# Nanobody recognition of a putative pre-16S rRNA nuclease

The target, a putative pre-16S rRNA nuclease from a Chloroflexota bacterium: MRWLAVDPGDTYIGLAVSDPTGTVVRPLATLKHDSYAASAAKILKAAEEQLAQGIIVGLPLDEEGAVGPQARKASRLAEALRAVSALTIVLHDESLSSREAHRLRRAAGKKKRPRNNTEHAQAAAVILQSYLDEHTPTPTAR

The starting nanobody, numbered sequentially along its chain: QVQLVESGGGLVQVGGSLRLSCVVSGSTIKGKSIGWYRQAPGKRREMVADIFSEDLTDYAGSVKGRFTISRDNAKKTSYLQMNNVKPEDTGVYYCRLSRYRTYWGQGTQVTVSS

Computed backbone of the complex, before any changes:
Amino acid sequence: MRWLAVDPGDTYIGLAVSDPTGTVVRPLATLKHDSYAASAAKILKAAEEQLAQGIIVGLPLDEEGAVGPQARKASRLAEALRAVSALTIVLHDESLSSREAHRLRRAAGKKKRPRNNTEHAQAAAVILQSYLDEHTPTPTAR
Amino acid sequence: QVQLVESGGGLVQVGGSLRLSCVVSGSTIKGKSIGWYRQAPGKRREMVADIFSEDLTDYAGSVKGRFTISRDNAKKTSYLQMNNVKPEDTGVYYCRLSRYRTYWGQGTQVTVSS
Repeated sequence: MRWLAVDPGDTYIGLAVSDPTGTVVRPLATLKHDSYAASAAKILKAAEEQLAQGIIVGLPLDEEGAVGPQARKASRLAEALRAVSALTIVLHDESLSSREAHRLRRAAGKKKRPRNNTEHAQAAAVILQSYLDEHTPTPTAR
Repeated sequence: QVQLVESGGGLVQVGGSLRLSCVVSGSTIKGKSIGWYRQAPGKRREMVADIFSEDLTDYAGSVKGRFTISRDNAKKTSYLQMNNVKPEDTGVYYCRLSRYRTYWGQGTQVTVSS
């Protein structure tokens, strides 16, 4: 199954896509966030162009695992997607991907905050990889 | 060692109700996400319901209004109340616990018969 993953930032939304087998993940694009309805329409269009059958929306829980303002925004985006799409829409806890992104930035040292599409799309790729790693295609029946 | 054990599966008639339980041992569940997923033979595992905090739940469109996820942190247990079941609800139901690491149960079979 081909997935499209969404990193729901405040200003920019990152996108990533899997191959049909769900084993290879690539960054796809960055979109500027507008209204939830407008952003959902852009995401759905990208999913259709990529022949994605499902959409994963990253859910940025806080350090205690609670739902903060960013997580509520992600939930609203997922609701907006469900209002206009029959695709499978899931929320995915991105706590590992958030820590990994911070770790990578700190390791790179003091860096001016660059504005490039690969950073947002790469965050979405980390979310997608995390989802795929946790959802193996077939658990062993015993 | 963290273990998740699902129970409450079985045979249920179309339109009937069933309540699944997921008991967690070896960890607390407060502050962690709990989800219920299902898999029919030859199909991929799909989300049914997630509970991310006491005030945020999420449901697949196909079960919204029929299924209710809940949790009891003191008993380290999650419940999935399945009402008005349909043939497409047939499958193995898995409990998932996640926060920093993800744990899966072994699953419980639900079969909806006419």

All structures and binding effects here are computed estimates, which experiments would need to confirm.

## 1. Edits in CDR1 and CDR2

G31Y+S33Q+D55Q gave weaker predicted binding than the starting nanobody, which remained the template (the best design so far). Binder Gly31 had only grazed target Glu64 and Gly65, Ser33 had grazed Leu61 and Asp93, and Asp55 had no steady partner. Larger CDR1 side chains may have crowded the site, but the design had no reliable pose to show this.

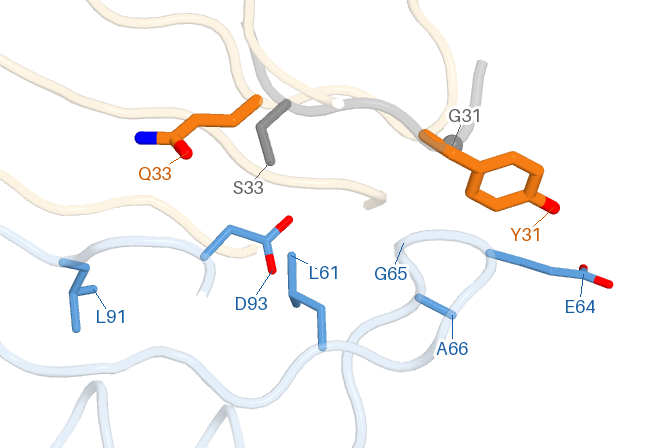
G31Y and S33Q near target Leu61, Glu64, Gly65 and Asp93, with old side chains gray, new ones orange and target residues blue. Dashes in these pictures mark polar contacts in a single prediction; some don't hold up in repeat predictions, and the text doesn't count them.

## 2. Edits in CDR2 and CDR3

F52M+S53M+R99N was computed to be strongly unfavorable. In the template, Phe52 packed against target Leu59 and Leu91, and Ser53 brushed Val67. Binder Arg99 formed a salt bridge with target Asp93 and hydrogen-bonded to the backbone of Asp62 and Glu63. Asparagine lacks arginine's reach and charge, one plausible reason that no convincing complex emerged.

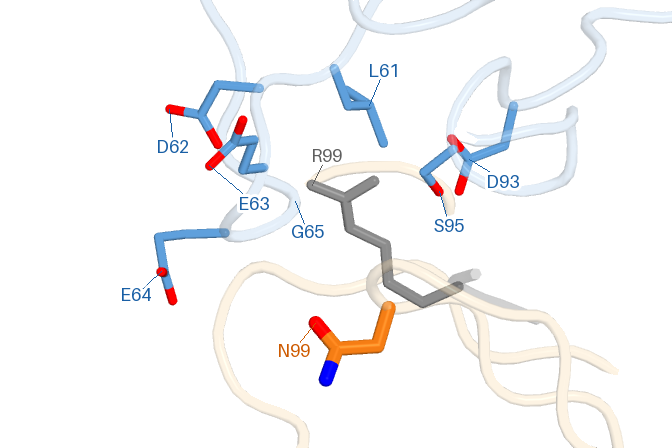
R99N beside target Asp62, Glu63, Asp93 and Ser95.

## 3. A pair in CDR1

With G31R+S33N, predicted binding was stronger, and this design became the template. Asn33 made a hydrogen bond to target Asp93 that serine had not, and framework Tyr37 gained one to target His135. Arg31, like the glycine before it, only skimmed target Glu64 and Gly65. The asparagine amide suits a carboxylate partner, while arginine may complement the acidic loop from a distance; their contributions were not separated.

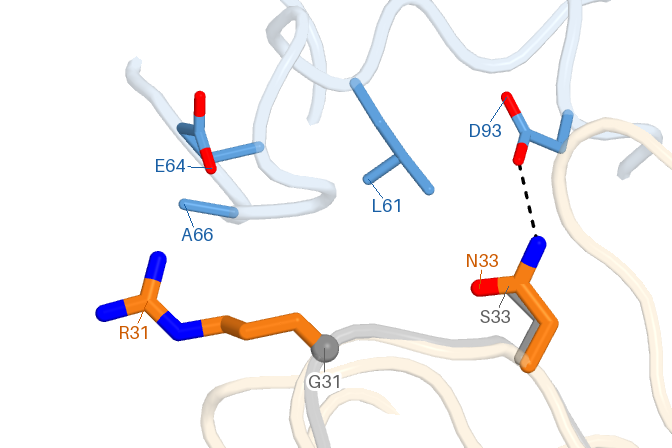
S33N and G31R near target Leu61, Glu64 and Asp93.

## 4. Two arginines

Predicted binding was much weaker after R31K+R99F, and the binder could not be placed with confidence. Lysine kept the charge at the peripheral position 31. Phenylalanine at 99, however, could replace neither the salt bridge to target Asp93 nor the hydrogen bonds to Ser95 and the loop backbone, making it the likelier cause.

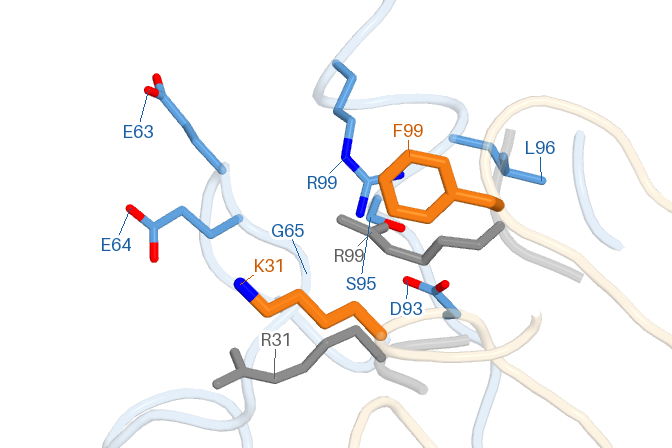
R99F and R31K among target Glu63, Glu64, Gly65, Asp93 and Ser95.

## 5. Two aromatics and a leucine

F52G+L56E+Y100F was computed to be highly unfavorable, with no dependable pose. Binder Phe52 and Leu56 had together covered target Leu59, Val67, Ser75 and Leu91. Removing the ring and introducing a carboxylate probably spoiled the fit to this largely nonpolar patch. Binder Tyr100, which had hydrogen-bonded to the backbone of target Glu63, also lost its hydroxyl.

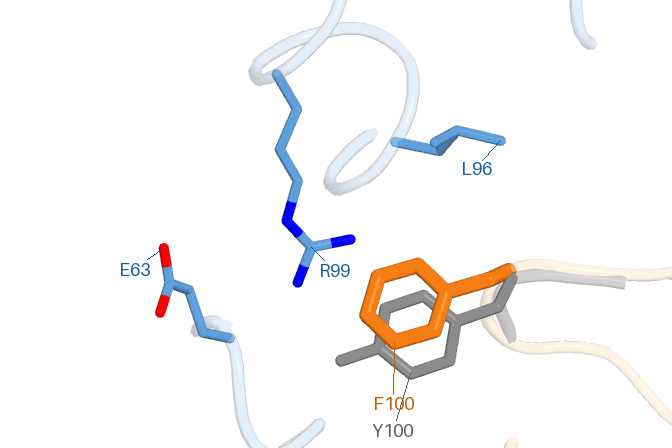
Y100F, laid onto the template's pose, near target Glu63 and Leu96.

## 6. Positions 54 and 102

The pair E54N+T102R left predicted binding far weaker. Binder Glu54 had rested against target Ala66 and Val67, while Thr102 made only marginal contact with Glu134. An arginine near that glutamate might seem complementary, but no trustworthy pose resulted, and the earlier contacts did not explain so large a loss.

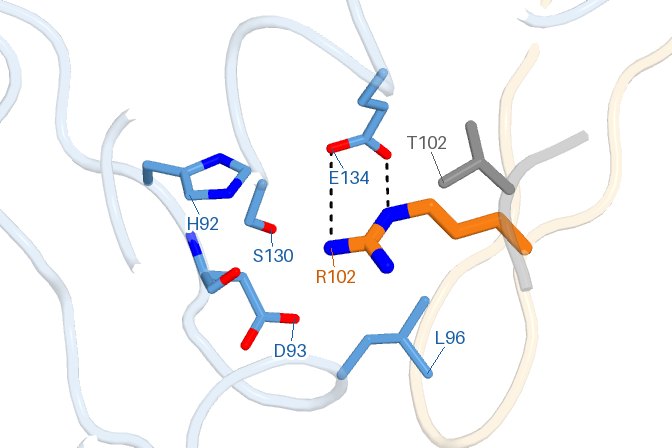
T102R near target Asp93, Leu96, Ser130 and Glu134.

## 7. Branched side chains

For F52I+S53T+R96T, the computed effect was very unfavorable and the binding geometry uncertain. Isoleucine kept position 52 nonpolar but offered no flat ring to target Leu59 and Leu91. Threonine added a methyl where binder Ser53 had hydrogen-bonded to the backbone of target Gly65. The binder also gave up the Arg96 salt bridge to target Glu134. Any of these could have contributed.

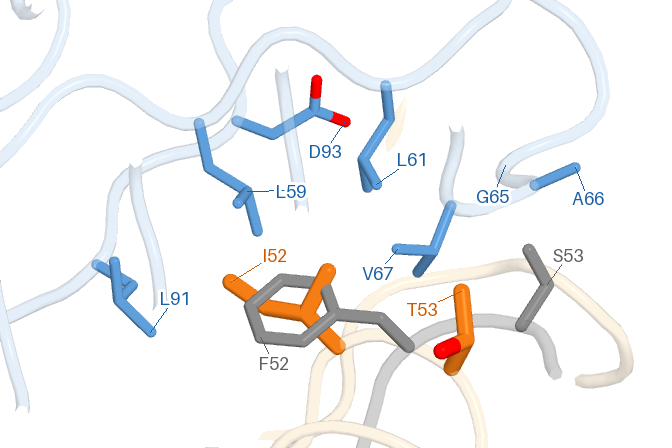
F52I and S53T near target Leu59, Gly65, Val67 and Leu91.

## 8. Aromatics in CDR2

F52Y+E54F+Y59F made predicted binding much weaker, leaving no well-defined complex. Tyr52 added a hydroxyl to a ring that had faced target Leu59 and Leu91, and Phe54 brought bulk where glutamate had met Ala66 and Val67. Binder Tyr59 had scarcely reached target Arg82. Buried polarity or crowding may therefore have been responsible.

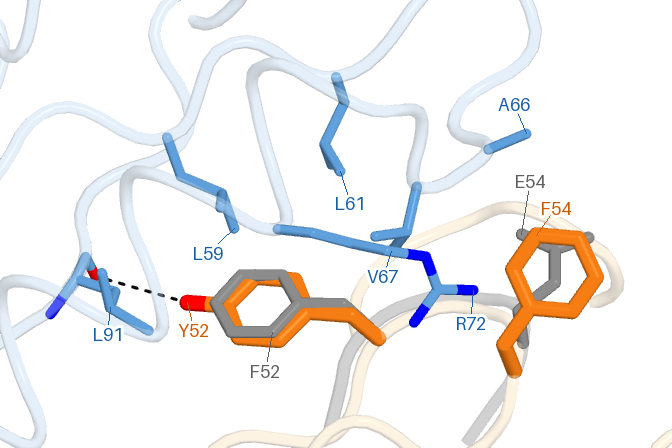
F52Y and E54F near target Leu59, Ala66, Val67 and Leu91.

## 9. Neighbors in CDR3

R99S+Y100K was likewise computed to be strongly unfavorable, without a credible pose. Serine was presumably too short to span target Asp93, Ser95 and the Asp62–Glu63 backbone as binder Arg99 had. Lys100 replaced the tyrosine that bonded to target Glu63, and moving the positive charge one position along did not rescue the design.

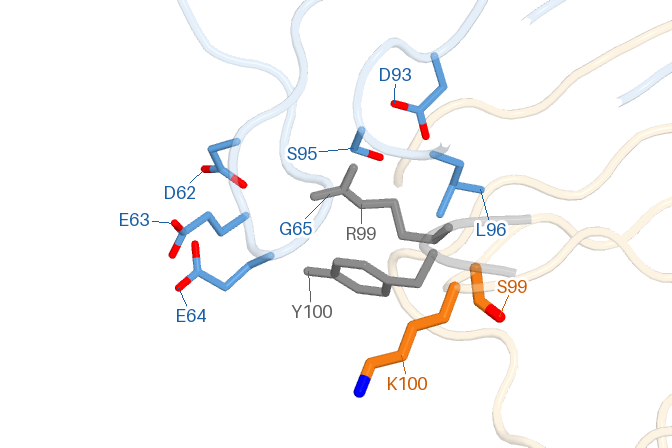
R99S and Y100K near target Asp62, Glu63, Asp93, Ser95 and Leu96.

## 10. Arginines in CDR2

Much weaker predicted binding followed D50R+S53R. Binder Asp50 had lain at the edge of target Leu91, and Ser53 had bonded to the Gly65 backbone. Long, charged side chains may not have fitted where these short ones sat, although the design's placement was too uncertain to tell.

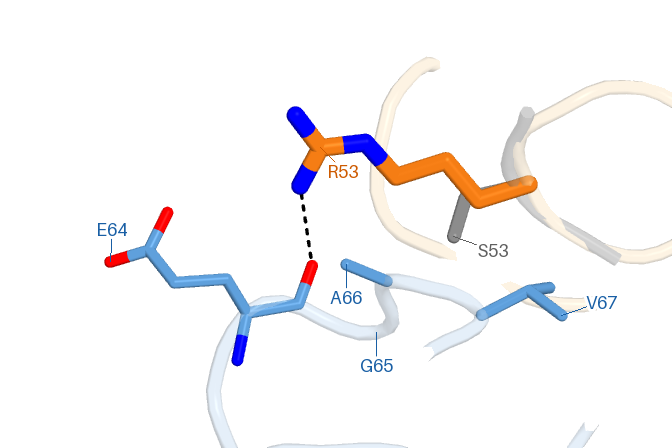
S53R beside target Glu64, Gly65, Ala66 and Val67.

## 11. Positions 54, 58 and 100

E54G+D58F+Y100K was computed to be strongly favorable and became the template. Binder Asp58 had formed a salt bridge with target Arg82 and a hydrogen bond to the Leu91 backbone. Phe58 gave these up and packed broadly against Ala78, Glu79 and Arg82 on a target helix and Ile89, Val90 and Leu91 on a strand. Burying this surface plausibly outweighed the lost polar bonds, though the edit was not tested alone.

Gly54 only brushed the target loop, while binder Ser53 settled against Gly65 and Leu56 left Val67. Lys100 lost the tyrosine's bond to target Glu63 and just reached Leu96. Framework Lys64 came up against target Arg82 despite their like charges.

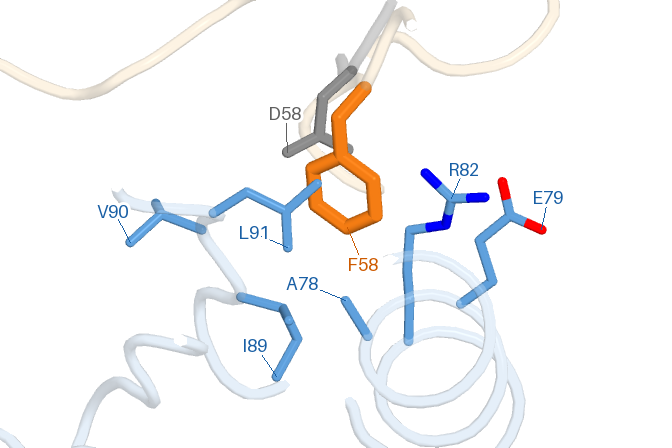
D58F among target Ala78, Glu79, Arg82, Ile89, Val90 and Leu91.

## 12. Positions 99 and 100

R99F+K100R gave weaker predicted binding, so the template was kept. Phe99 only grazed target Ser95 and Leu96, losing the salt bridge to Asp93 and the hydrogen bonds to Ser95 and the Asp62 backbone. Arg100 stayed as peripheral as the lysine, and binder Leu56 regained contact with target Val67. The contacts thus pointed to the loss of binder Arg99 as the main cost.

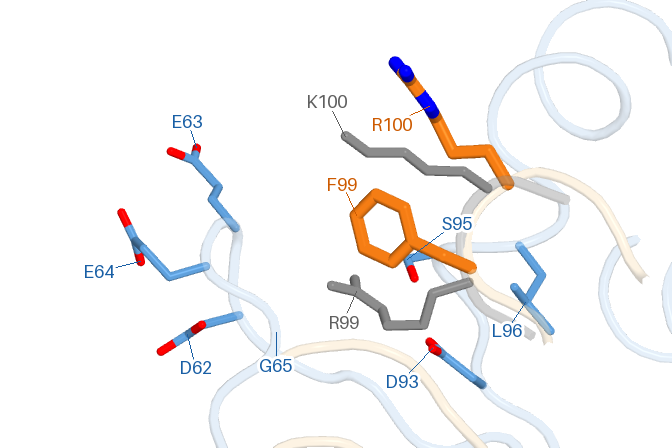
R99F and K100R near target Asp62, Asp93, Ser95 and Leu96.

## 13. Positions 58 and 99

The computed effect of F58V+R99Y was severely unfavorable, and no reliable pose was found. Valine was probably too small to bridge the target helix and strand as Phe58 had. Tyrosine at 99 could donate a hydrogen bond but had no positive charge for target Asp93.

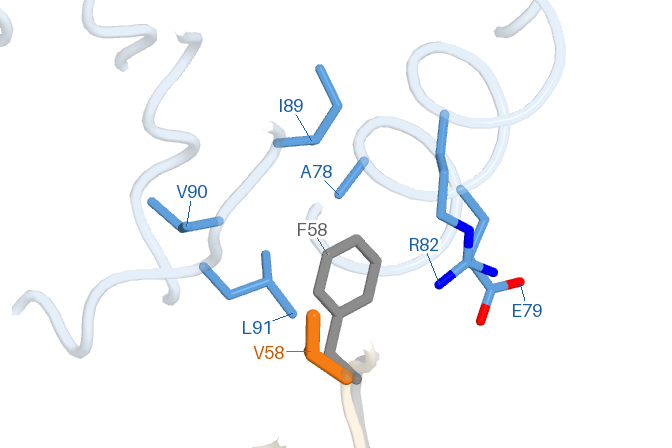
F58V, laid onto the template's pose, near target Ala78, Arg82, Ile89 and Leu91.

## 14. Positions 57 and 101

Predicted binding was stronger with T57I+R101G, and both edits were carried forward. Neither position touched the target steadily, before or after. Elsewhere, binder Phe52 added contact with target Asp93, and Leu56 shifted from Leu59 to Val67. The edits may have adjusted the binder's loops indirectly, but the contacts gave no clear explanation.

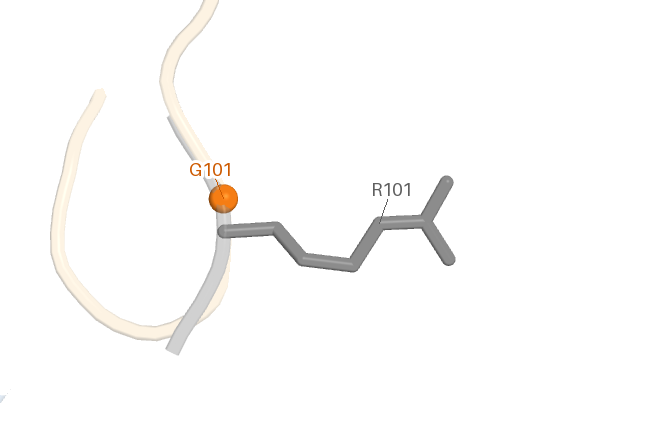
R101G, with no target residue close enough to be drawn.

## 15. Three positions in CDR2

F52N+S53A+Y59S was computed to be highly unfavorable, with the binder's position unresolved. Asn52 put a small polar group where the ring had met target Leu59, Leu91 and Asp93. Ala53 lacked the hydroxyl of the serine that had bonded to target Gly65. Binder Tyr59 had engaged target Arg82 through its backbone, which serine retains, so the first two edits seemed the likelier causes.

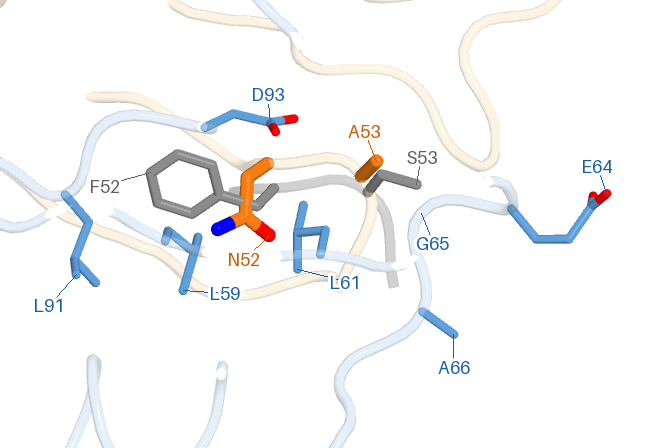
F52N and S53A near target Leu59, Gly65, Leu91 and Asp93.

## What the target wants from a binder

Design 14 was the best overall, with a confidently modelled interface and far stronger predicted binding than the start. It carried G31R+S33N+E54G+T57I+D58F+Y100K+R101G.

Its sequence: QVQLVESGGGLVQVGGSLRLSCVVSGSTIKRKNIGWYRQAPGKRREMVADIFSGDLIFYAGSVKGRFTISRDNAKKTSYLQMNNVKPEDTGVYYCRLSRKGTYWGQGTQVTVSS

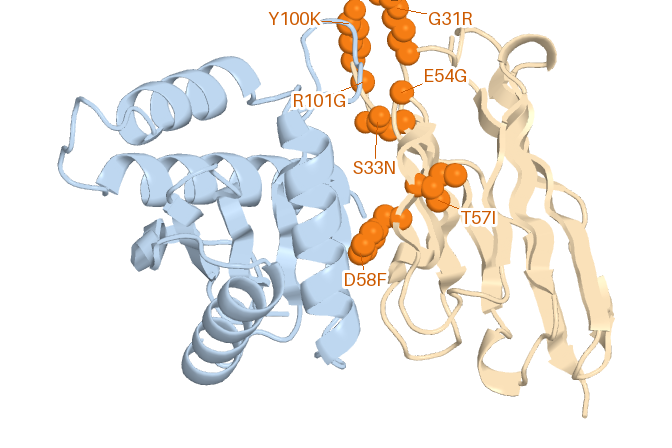
The final complex, with the target pale blue, the binder pale orange and side chains that differ from the start as orange spheres.

The predictions favor a nonpolar CDR2 face, with Phe52 on target Leu59 and Leu91, Leu56 on Val67, and Phe58 between the Ala78–Arg82 helix and the Ile89–Leu91 strand. Small residues suited the adjoining target loop, where binder Ser53 and the backbone of Gly54 hydrogen-bonded to Gly65.

Beside that face, they favor hydrogen-bond donors and positive charge. Binder Arg99 and Asn33 engaged target Asp93, with the arginine also reaching Ser95 and the Asp62–Glu63 backbone. Binder Arg96 paired with target Glu134, and framework Tyr37 bonded to His135.

The clearest things to avoid are replacing binder Arg99, Phe52 or Ser53, since every design that did so had weaker predicted binding. Shrinking Phe58 or putting a charge at 56 also accompanied large losses. Because edits always came in groups, these preferences remain inferences rather than isolated effects.